Student: Which surface of the bacterial crossover junction endodeoxyribonuclease RuvC does this minibinder cover?

Target sequence: MDKNSDTRVMGIDPGSRSCGYGIVDGAGSRLSYVTSGTISPAPRSSASERLNDIYVGILRVIDDYSPSVVSVEEMFFAKNARSAIKLGQSRGIAILAAAQRGIPVSEYAPTRVKLALTGKGRAGKEEIQKMLSYMLGVSEFQSTDESDALAIAICHLNLSRYGLPDSSFSGTGNRRRKKRFTANDLSA

Starting binder: QEDLADAGDFTPEQKIRLFIIMMKIFQGLIASPRLSDEQKEDVRRMKRELQEKNPDLYKRYLAMQ

Backbone model:
Amino acid sequence: MDKNSDTRVMGIDPGSRSCGYGIVDGAGSRLSYVTSGTISPAPRSSASERLNDIYVGILRVIDDYSPSVVSVEEMFFAKNARSAIKLGQSRGIAILAAAQRGIPVSEYAPTRVKLALTGKGRAGKEEIQKMLSYMLGVSEFQSTDESDALAIAICHLNLSRYGLPDSSFSGTGNRRRKKRFTANDLSA
Amino acid sequence: QEDLADAGDFTPEQKIRLFIIMMKIFQGLIASPRLSDEQKEDVRRMKRELQEKNPDLYKRYLAMQ
Repeated sequence: MDKNSDTRVMGIDPGSRSCGYGIVDGAGSRLSYVTSGTISPAPRSSASERLNDIYVGILRVIDDYSPSVVSVEEMFFAKNARSAIKLGQSRGIAILAAAQRGIPVSEYAPTRVKLALTGKGRAGKEEIQKMLSYMLGVSEFQSTDESDALAIAICHLNLSRYGLPDSSFSGTGNRRRKKRFTANDLSA
Repeated sequence: QEDLADAGDFTPEQKIRLFIIMMKIFQGLIASPRLSDEQKEDVRRMKRELQEKNPDLYKRYLAMQ
């Protein structure tokens, strides 16, 4: 990634009830808010219809705003097996949507997102939202999914432009992790 | 994990790079004409907290200046 070029990053915070997105432009050290919002499946949708609604919604945002990178939070722990499955499904369709448009995906552990926004690994929502206001001038959020998605986008810009790889594993070799979900991965 | 030094999932190199990144972010915000004096003082407090909670990283950072 060229440190002197403009980069448009779409952060995605997929959840079981809704999917947050946020788009931020980076030009050198300057960050600029582009858009953010929530994709909410219809209330009576089946599980597969809900996943499709989120998928189609993500594709529409990608088509409307043309991000060059998609940034997602690394899946860590869910409270139970049902929650883990739902989070994995939602996250998987976000990655698939980016892949469908040929857009590389970067992943960041929740602690890296918090560190990149605040310098603290255990920052609360108030402190994250405060830093979003300072960095982007945005202080009103319709949902936590929206603010989390913006934080994930900023994490990518702050870490990648200053030479830190995405956070899934230890440092060297991270570039290949952006392509770990392919058809070949499923056949194995 | 309030302290970068105690973030066990980061390598020592990742910890110092993240420290440098956060120092640059805070310094840029303090210099920004967009923030009020009150907001800049809040950022200065955050910057001091980062330095105070990571004294070995701060010492390394100063040696690199």

Tutor: It covers a mostly helical surface with nonpolar patches around L115, Y134 and L164, flanked by the positively charged R112, K120 and K130. The binder has 65 residues, so any higher number belongs to the target. Its first helix runs from L164 to Y134, where a loop and the second helix gather around the tyrosine. All the structures and outcomes here are computed predictions about the interface, not measurements.

Student: What does E2G+L4V do in the binder's opening loop?

Tutor: This mutant scores above the start and becomes the reference. E2 only grazes K120 and R122, and L4 rests against L115, while neither G2 nor V4 keeps a steady contact. The contacts don't explain the gain, and neither swap can be credited alone.

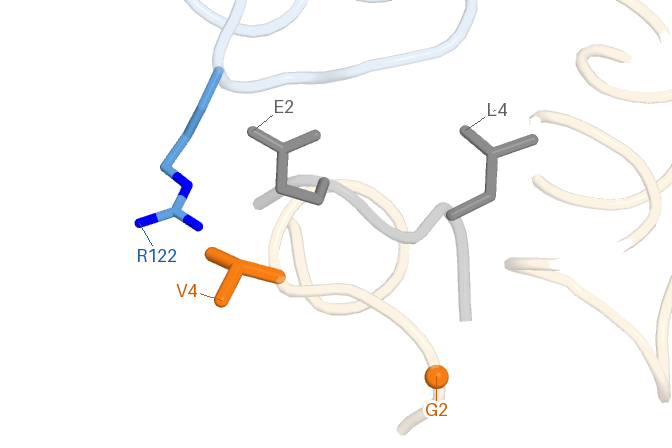
E2G+L4V near target R122, with the old binder overlaid on the new pose, old side chains gray, new ones orange and target residues blue. Only one of the repeated predictions is pictured each time, with dashes for its possible hydrogen bonds; the discussion ignores those that don't recur across predictions.

Student: And I21W, in the first helix?

Tutor: It ranks about level with the reference, so I21 stays. Isoleucine lies against Y162 and L164. Tryptophan reaches the target's G28, S29, N158, R161 and Y162, and hydrogen-bonds to N158. Binder F10 and R17 gain some packing, but R17 loses its hydrogen bond to G163, L18 leaves L164, and M22 leaves A116. The large ring seems to cost its neighbours about as much as it adds.

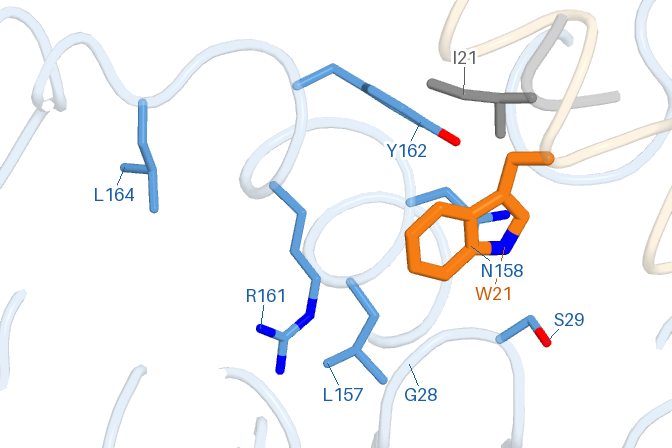
I21W among target residues including G28, S29, N158, R161 and Y162.

Student: What about L35W, in the loop between the helices?

Tutor: The mutant ranks far worse. L35 is one of the side chains surrounding Y134, and with tryptophan the binder cannot be placed reliably. The ring may be too bulky for that cluster, though there are no dependable new contacts to confirm it.

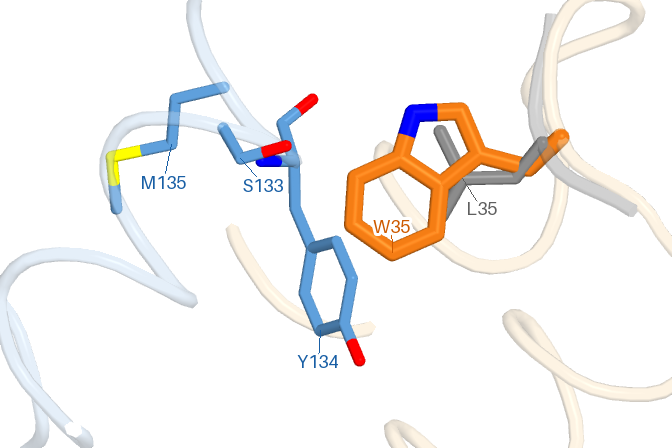
L35W overlaid on the earlier pose, beside target S133, Y134 and M135.

Student: How does L35D compare?

Tutor: It also scores far below the reference, again with an uncertain pose. Aspartate puts a charge where leucine offers Y134 a nonpolar surface, and burying a charge is costly. Together, the two mutants suggest that this position needs both moderate size and nonpolar character.

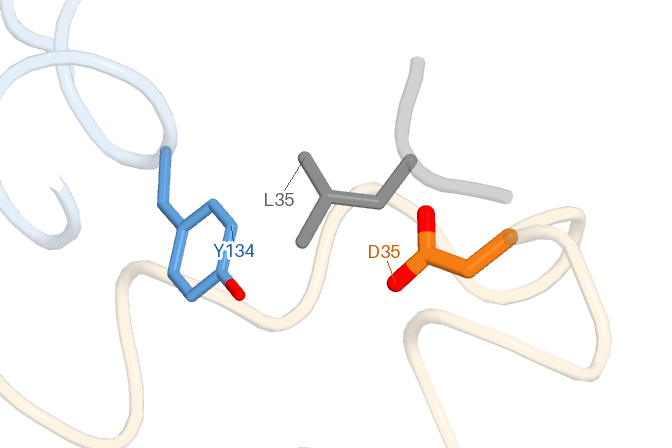
L35D overlaid on the earlier pose, beside target Y134.

Student: What happens with L29I, in the first helix?

Tutor: The modelled interaction gets weaker. Both side chains touch Y134, so the contacts give no clear reason. Isoleucine branches closer to the backbone, which may suit the helix less well or alter the fit against the ring.

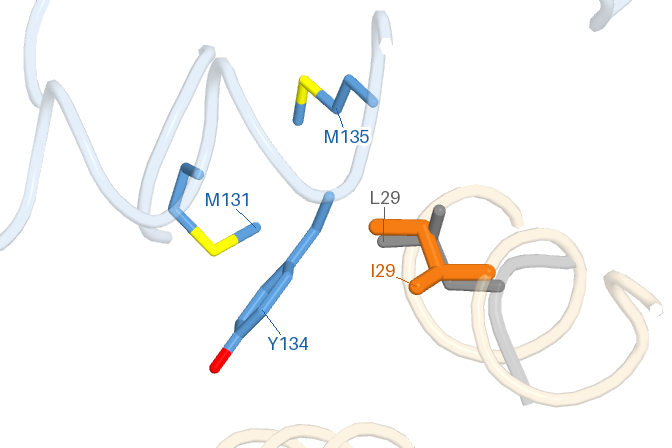
L29I with target M131, Y134 and M135.

Student: And R17Y, earlier in that helix?

Tutor: That is a poorer predicted binder. R17 lies along L164 and donates a hydrogen bond to the backbone of G163. Tyrosine touches L164 and P165 but lacks that bond, and the salt bridge from binder E49 to K120 also disappears. The added packing apparently doesn't repay the lost polar contacts.

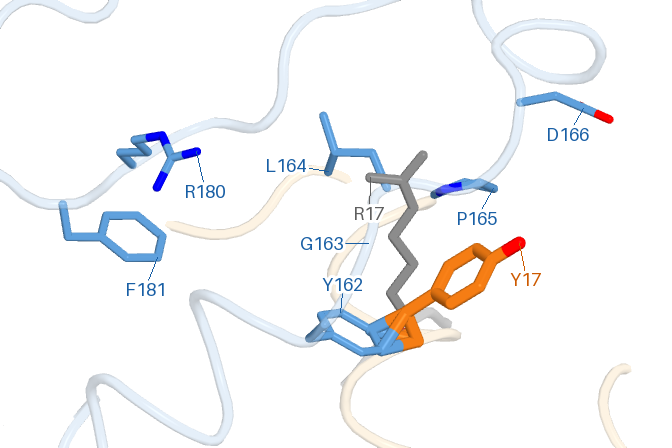
R17Y with target residues including G163, L164 and P165.

Student: What comes of L18V+R34V?

Tutor: The pair ranks worse. In the first helix, V18 still meets L115 and L164, as leucine does. In the connecting loop, V34 gives up arginine's hydrogen bond to the Y134 backbone. R17 also loses its bond to G163, and I21 its contact with L164. Either swap could be responsible.

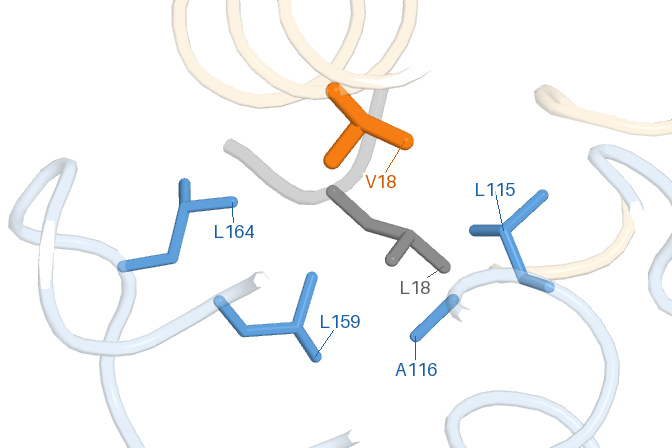
L18V with target L115, A116, L159 and L164.

Student: What about reversing a charge in the first helix with K24D?

Tutor: This mutant is predicted to bind more tightly, and K24D joins E2G+L4V in the reference. Lysine has no lasting partner on the target, whereas aspartate accepts a hydrogen bond from Y162. Elsewhere, binder D42 gains packing against K130, and F10 loses it against L115. A carboxylate suits a tyrosine hydroxyl, so the new bond is a plausible source of the gain.

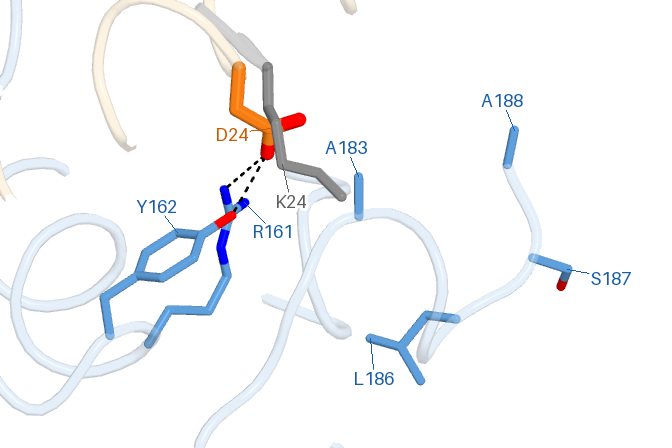
K24D with target residues including R161 and Y162.

Student: How does R34H+R45W fare?

Tutor: It scores far below the new reference. R34 hydrogen-bonds to the backbone of S133 and Y134, and histidine holds neither. In the second helix, R45 sits near the like charge of K130; tryptophan removes that repulsion but finds no steady contact. Any relief seems to be outweighed, though the cost can't be divided between the swaps.

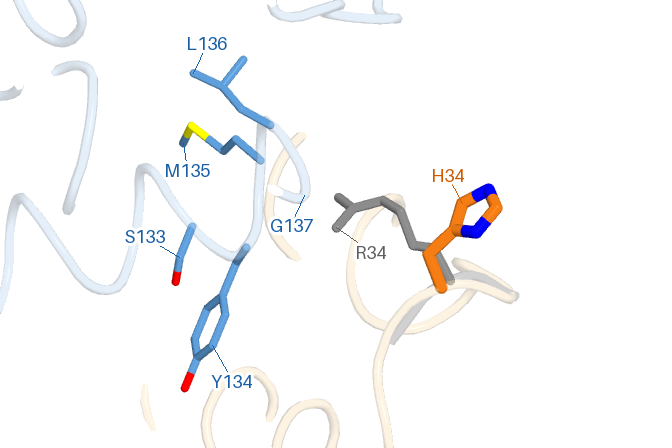
R34H beside the target stretch from S133 to G137.

Student: And Q14I+R34F?

Tutor: The result is a far poorer predicted binder. In the reference, Q14 in the first helix rests on L164 and P165, while R34 bonds to the target backbone. With both made nonpolar, the prediction settles on no trustworthy arrangement, so it can't show which swap does the harm.

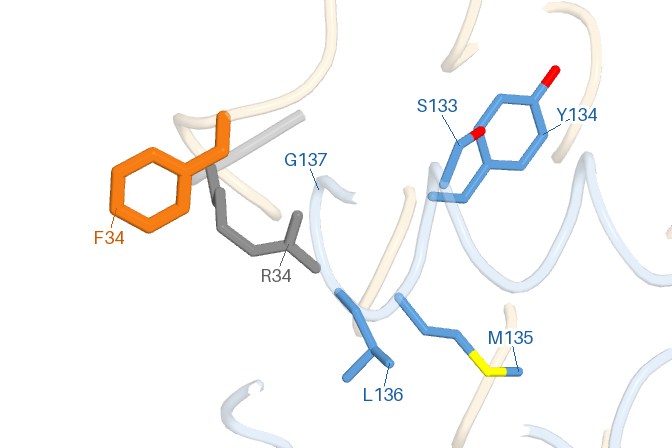
R34F with target S133, Y134, M135, L136 and G137.

Student: What does Q1Y do at the tip of the opening loop?

Tutor: It ranks far worse. Glutamine only brushes R122, and tyrosine packs against it, but the first helix loses contacts: I21 with L164, I25 with N158, and L29 with M135. One reading is that holding the tip against R122 disturbs the fit of that helix.

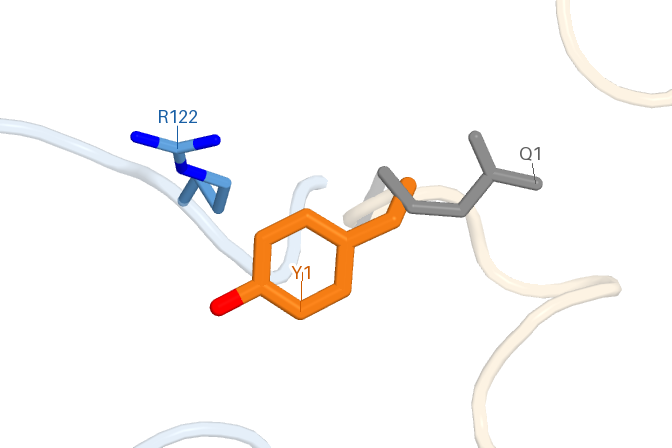
Q1Y near target R122, with the old binder overlaid on the new pose.

Student: And D9Q, further along that loop?

Tutor: The modelled interaction gets much weaker. D9 forms a salt bridge with R112, while neutral glutamine has no stable partner. The binder shifts, losing a backbone hydrogen bond between its G2 and G121, along with F26's contact with M131. The charge pair probably helps hold the loop in position.

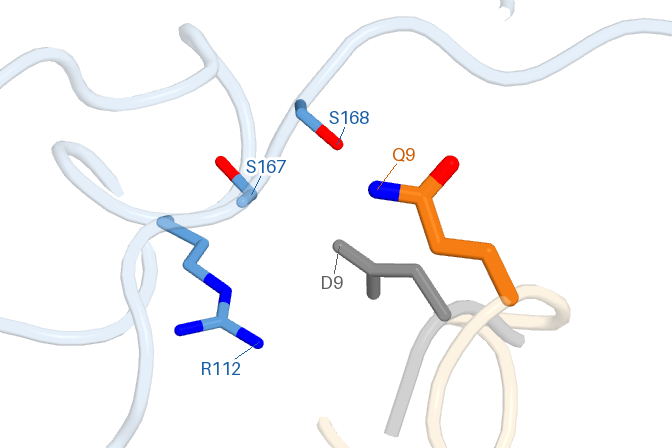
D9Q with target R112, S167 and S168.

Student: Back at position 21, what about I21M?

Tutor: It scores far above the reference and is carried forward. Where isoleucine touches Y162 and L164, methionine reaches A116, N158, L159 and Y162. F10 gains packing on L164 and D24 on Y162, although F26 leaves M131 and L29 leaves M135. A slender, flexible nonpolar chain seems to fit this recess better than branched isoleucine or bulky tryptophan.

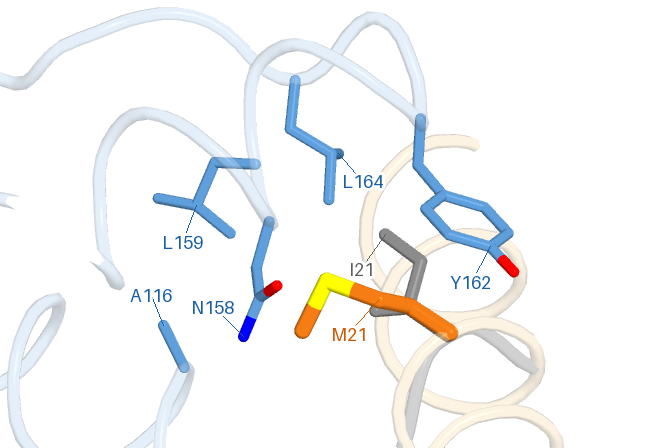
I21M among target A116, N158, L159, Y162 and L164.

Student: What does R34Q do on its own?

Tutor: The ranking is essentially unchanged, and the reference keeps R34. Glutamine loses the backbone hydrogen bonds to S133 and Y134 and makes nothing steady in their place. Those bonds look dispensable, at least in this design, which cautions against blaming the earlier paired swaps simply on losing arginine.

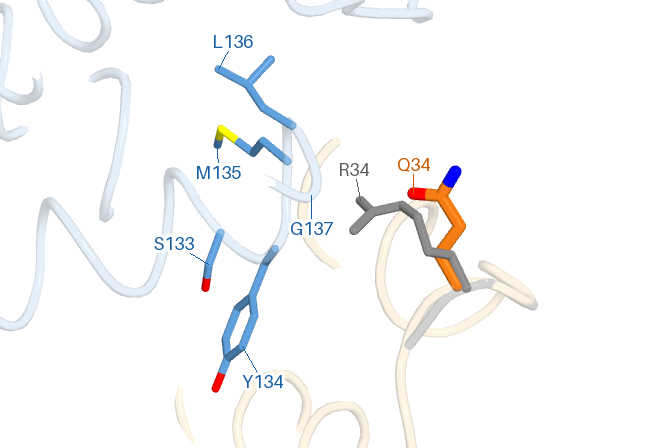
R34Q alongside target residues S133 through G137.

Student: And M21R?

Tutor: It is predicted to bind more weakly. Arginine hydrogen-bonds to N158, Y162 and the backbone of target S29, but lacks methionine's packing on A116 and L159. Binder I25, F26 and E49 gain contacts, while R17 loses its hold on G163 and L164, and D24 its bond to Y162. Nonpolar filling appears to be worth more here than extra hydrogen bonds.

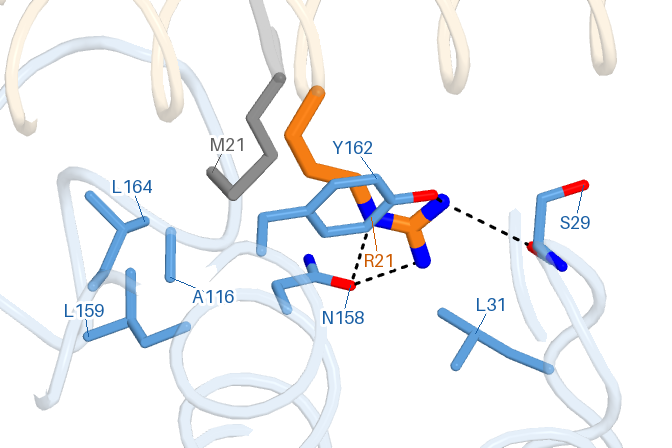
M21R with target residues including S29, A116, N158, L159 and Y162.

Student: How does Q14F+R17L turn out?

Tutor: It scores below the reference. F14 keeps glutamine's contacts with L164 and P165 and adds R112, while L17 keeps L164 but cannot bond to G163. The pose moves, separating G2 from G121 and F10 from L164. This agrees with R17Y in suggesting a role for arginine, although Q14F may contribute too.

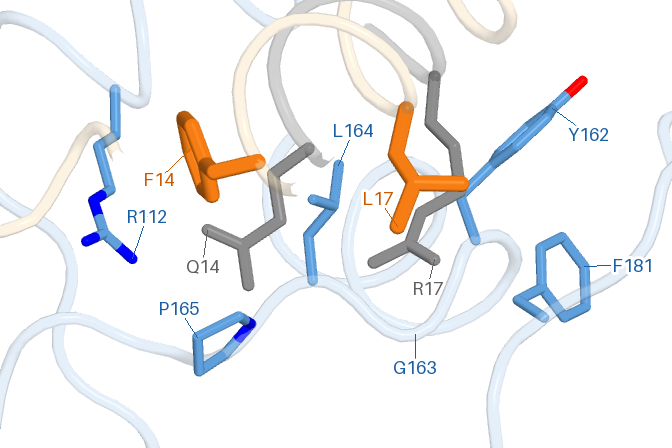
Q14F+R17L with target residues including R112, G163, L164 and P165.

Student: What about G28N+D37E?

Tutor: The mutant scores about the same, so neither swap is kept. Binder G28, in the first helix, has no regular contact, and asparagine only skims target S29. Position 37, in the second helix, doesn't engage the target with either acid. Both appear peripheral to the interface.

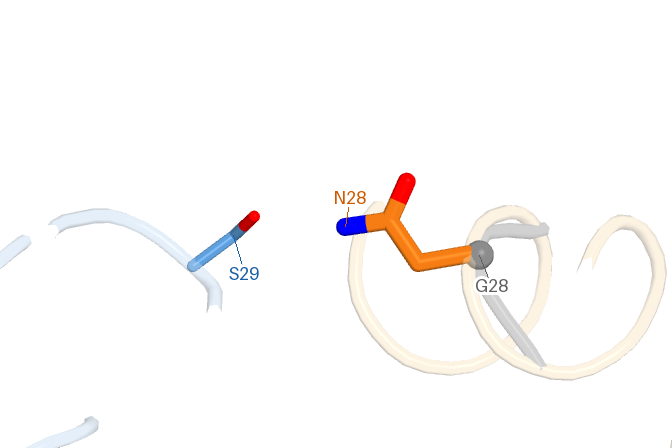
Binder swap G28N beside target S29.

Student: Which design comes out best overall?

Tutor: The one carrying E2G+L4V+I21M+K24D. It ranks far better than the start, and its interface is predicted with confidence.

Its sequence is: QGDVADAGDFTPEQKIRLFIMMMDIFQGLIASPRLSDEQKEDVRRMKRELQEKNPDLYKRYLAMQ

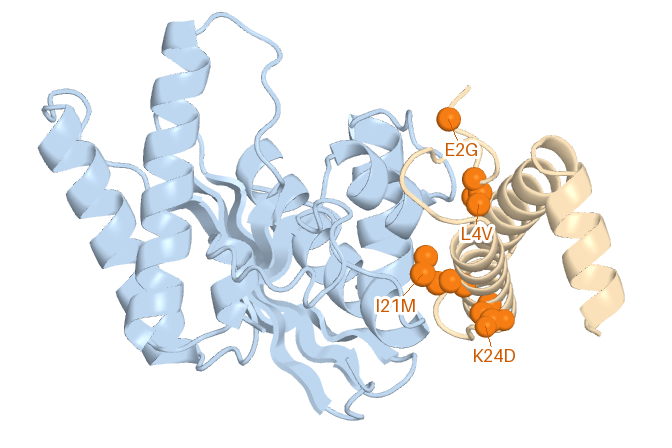
The whole final complex, with the target pale blue, the binder pale orange and the side chains that differ from the start as orange spheres.

Student: So what does this target want from a binder?

Tutor: The predictions favor a flexible nonpolar side chain at binder position 21, with methionine the best tried, reaching A116, N158, L159 and Y162. L18, M22 and I25 continue that nonpolar face. Around Y134 they favor leucines at 29 and 35, in a cluster that includes Q39, D42 and V43. The preferred polar partners are an acid at 9 for R112, arginine at 17 for the G163 backbone, and aspartate at 24 for Y162. In the opening loop, G2 and V4 are favored as a pair.

They argue against a bulky ring or an acid at 35, isoleucine at 29, arginine at 21, tyrosine at 1 or 17, and removing the charge at 9. Position 34 tolerates glutamine, and the modest swaps at 28 and 37 make little difference. Above all, they favor side chains that fit while preserving the key contacts around them, since several mutants gain a local contact and still rank worse.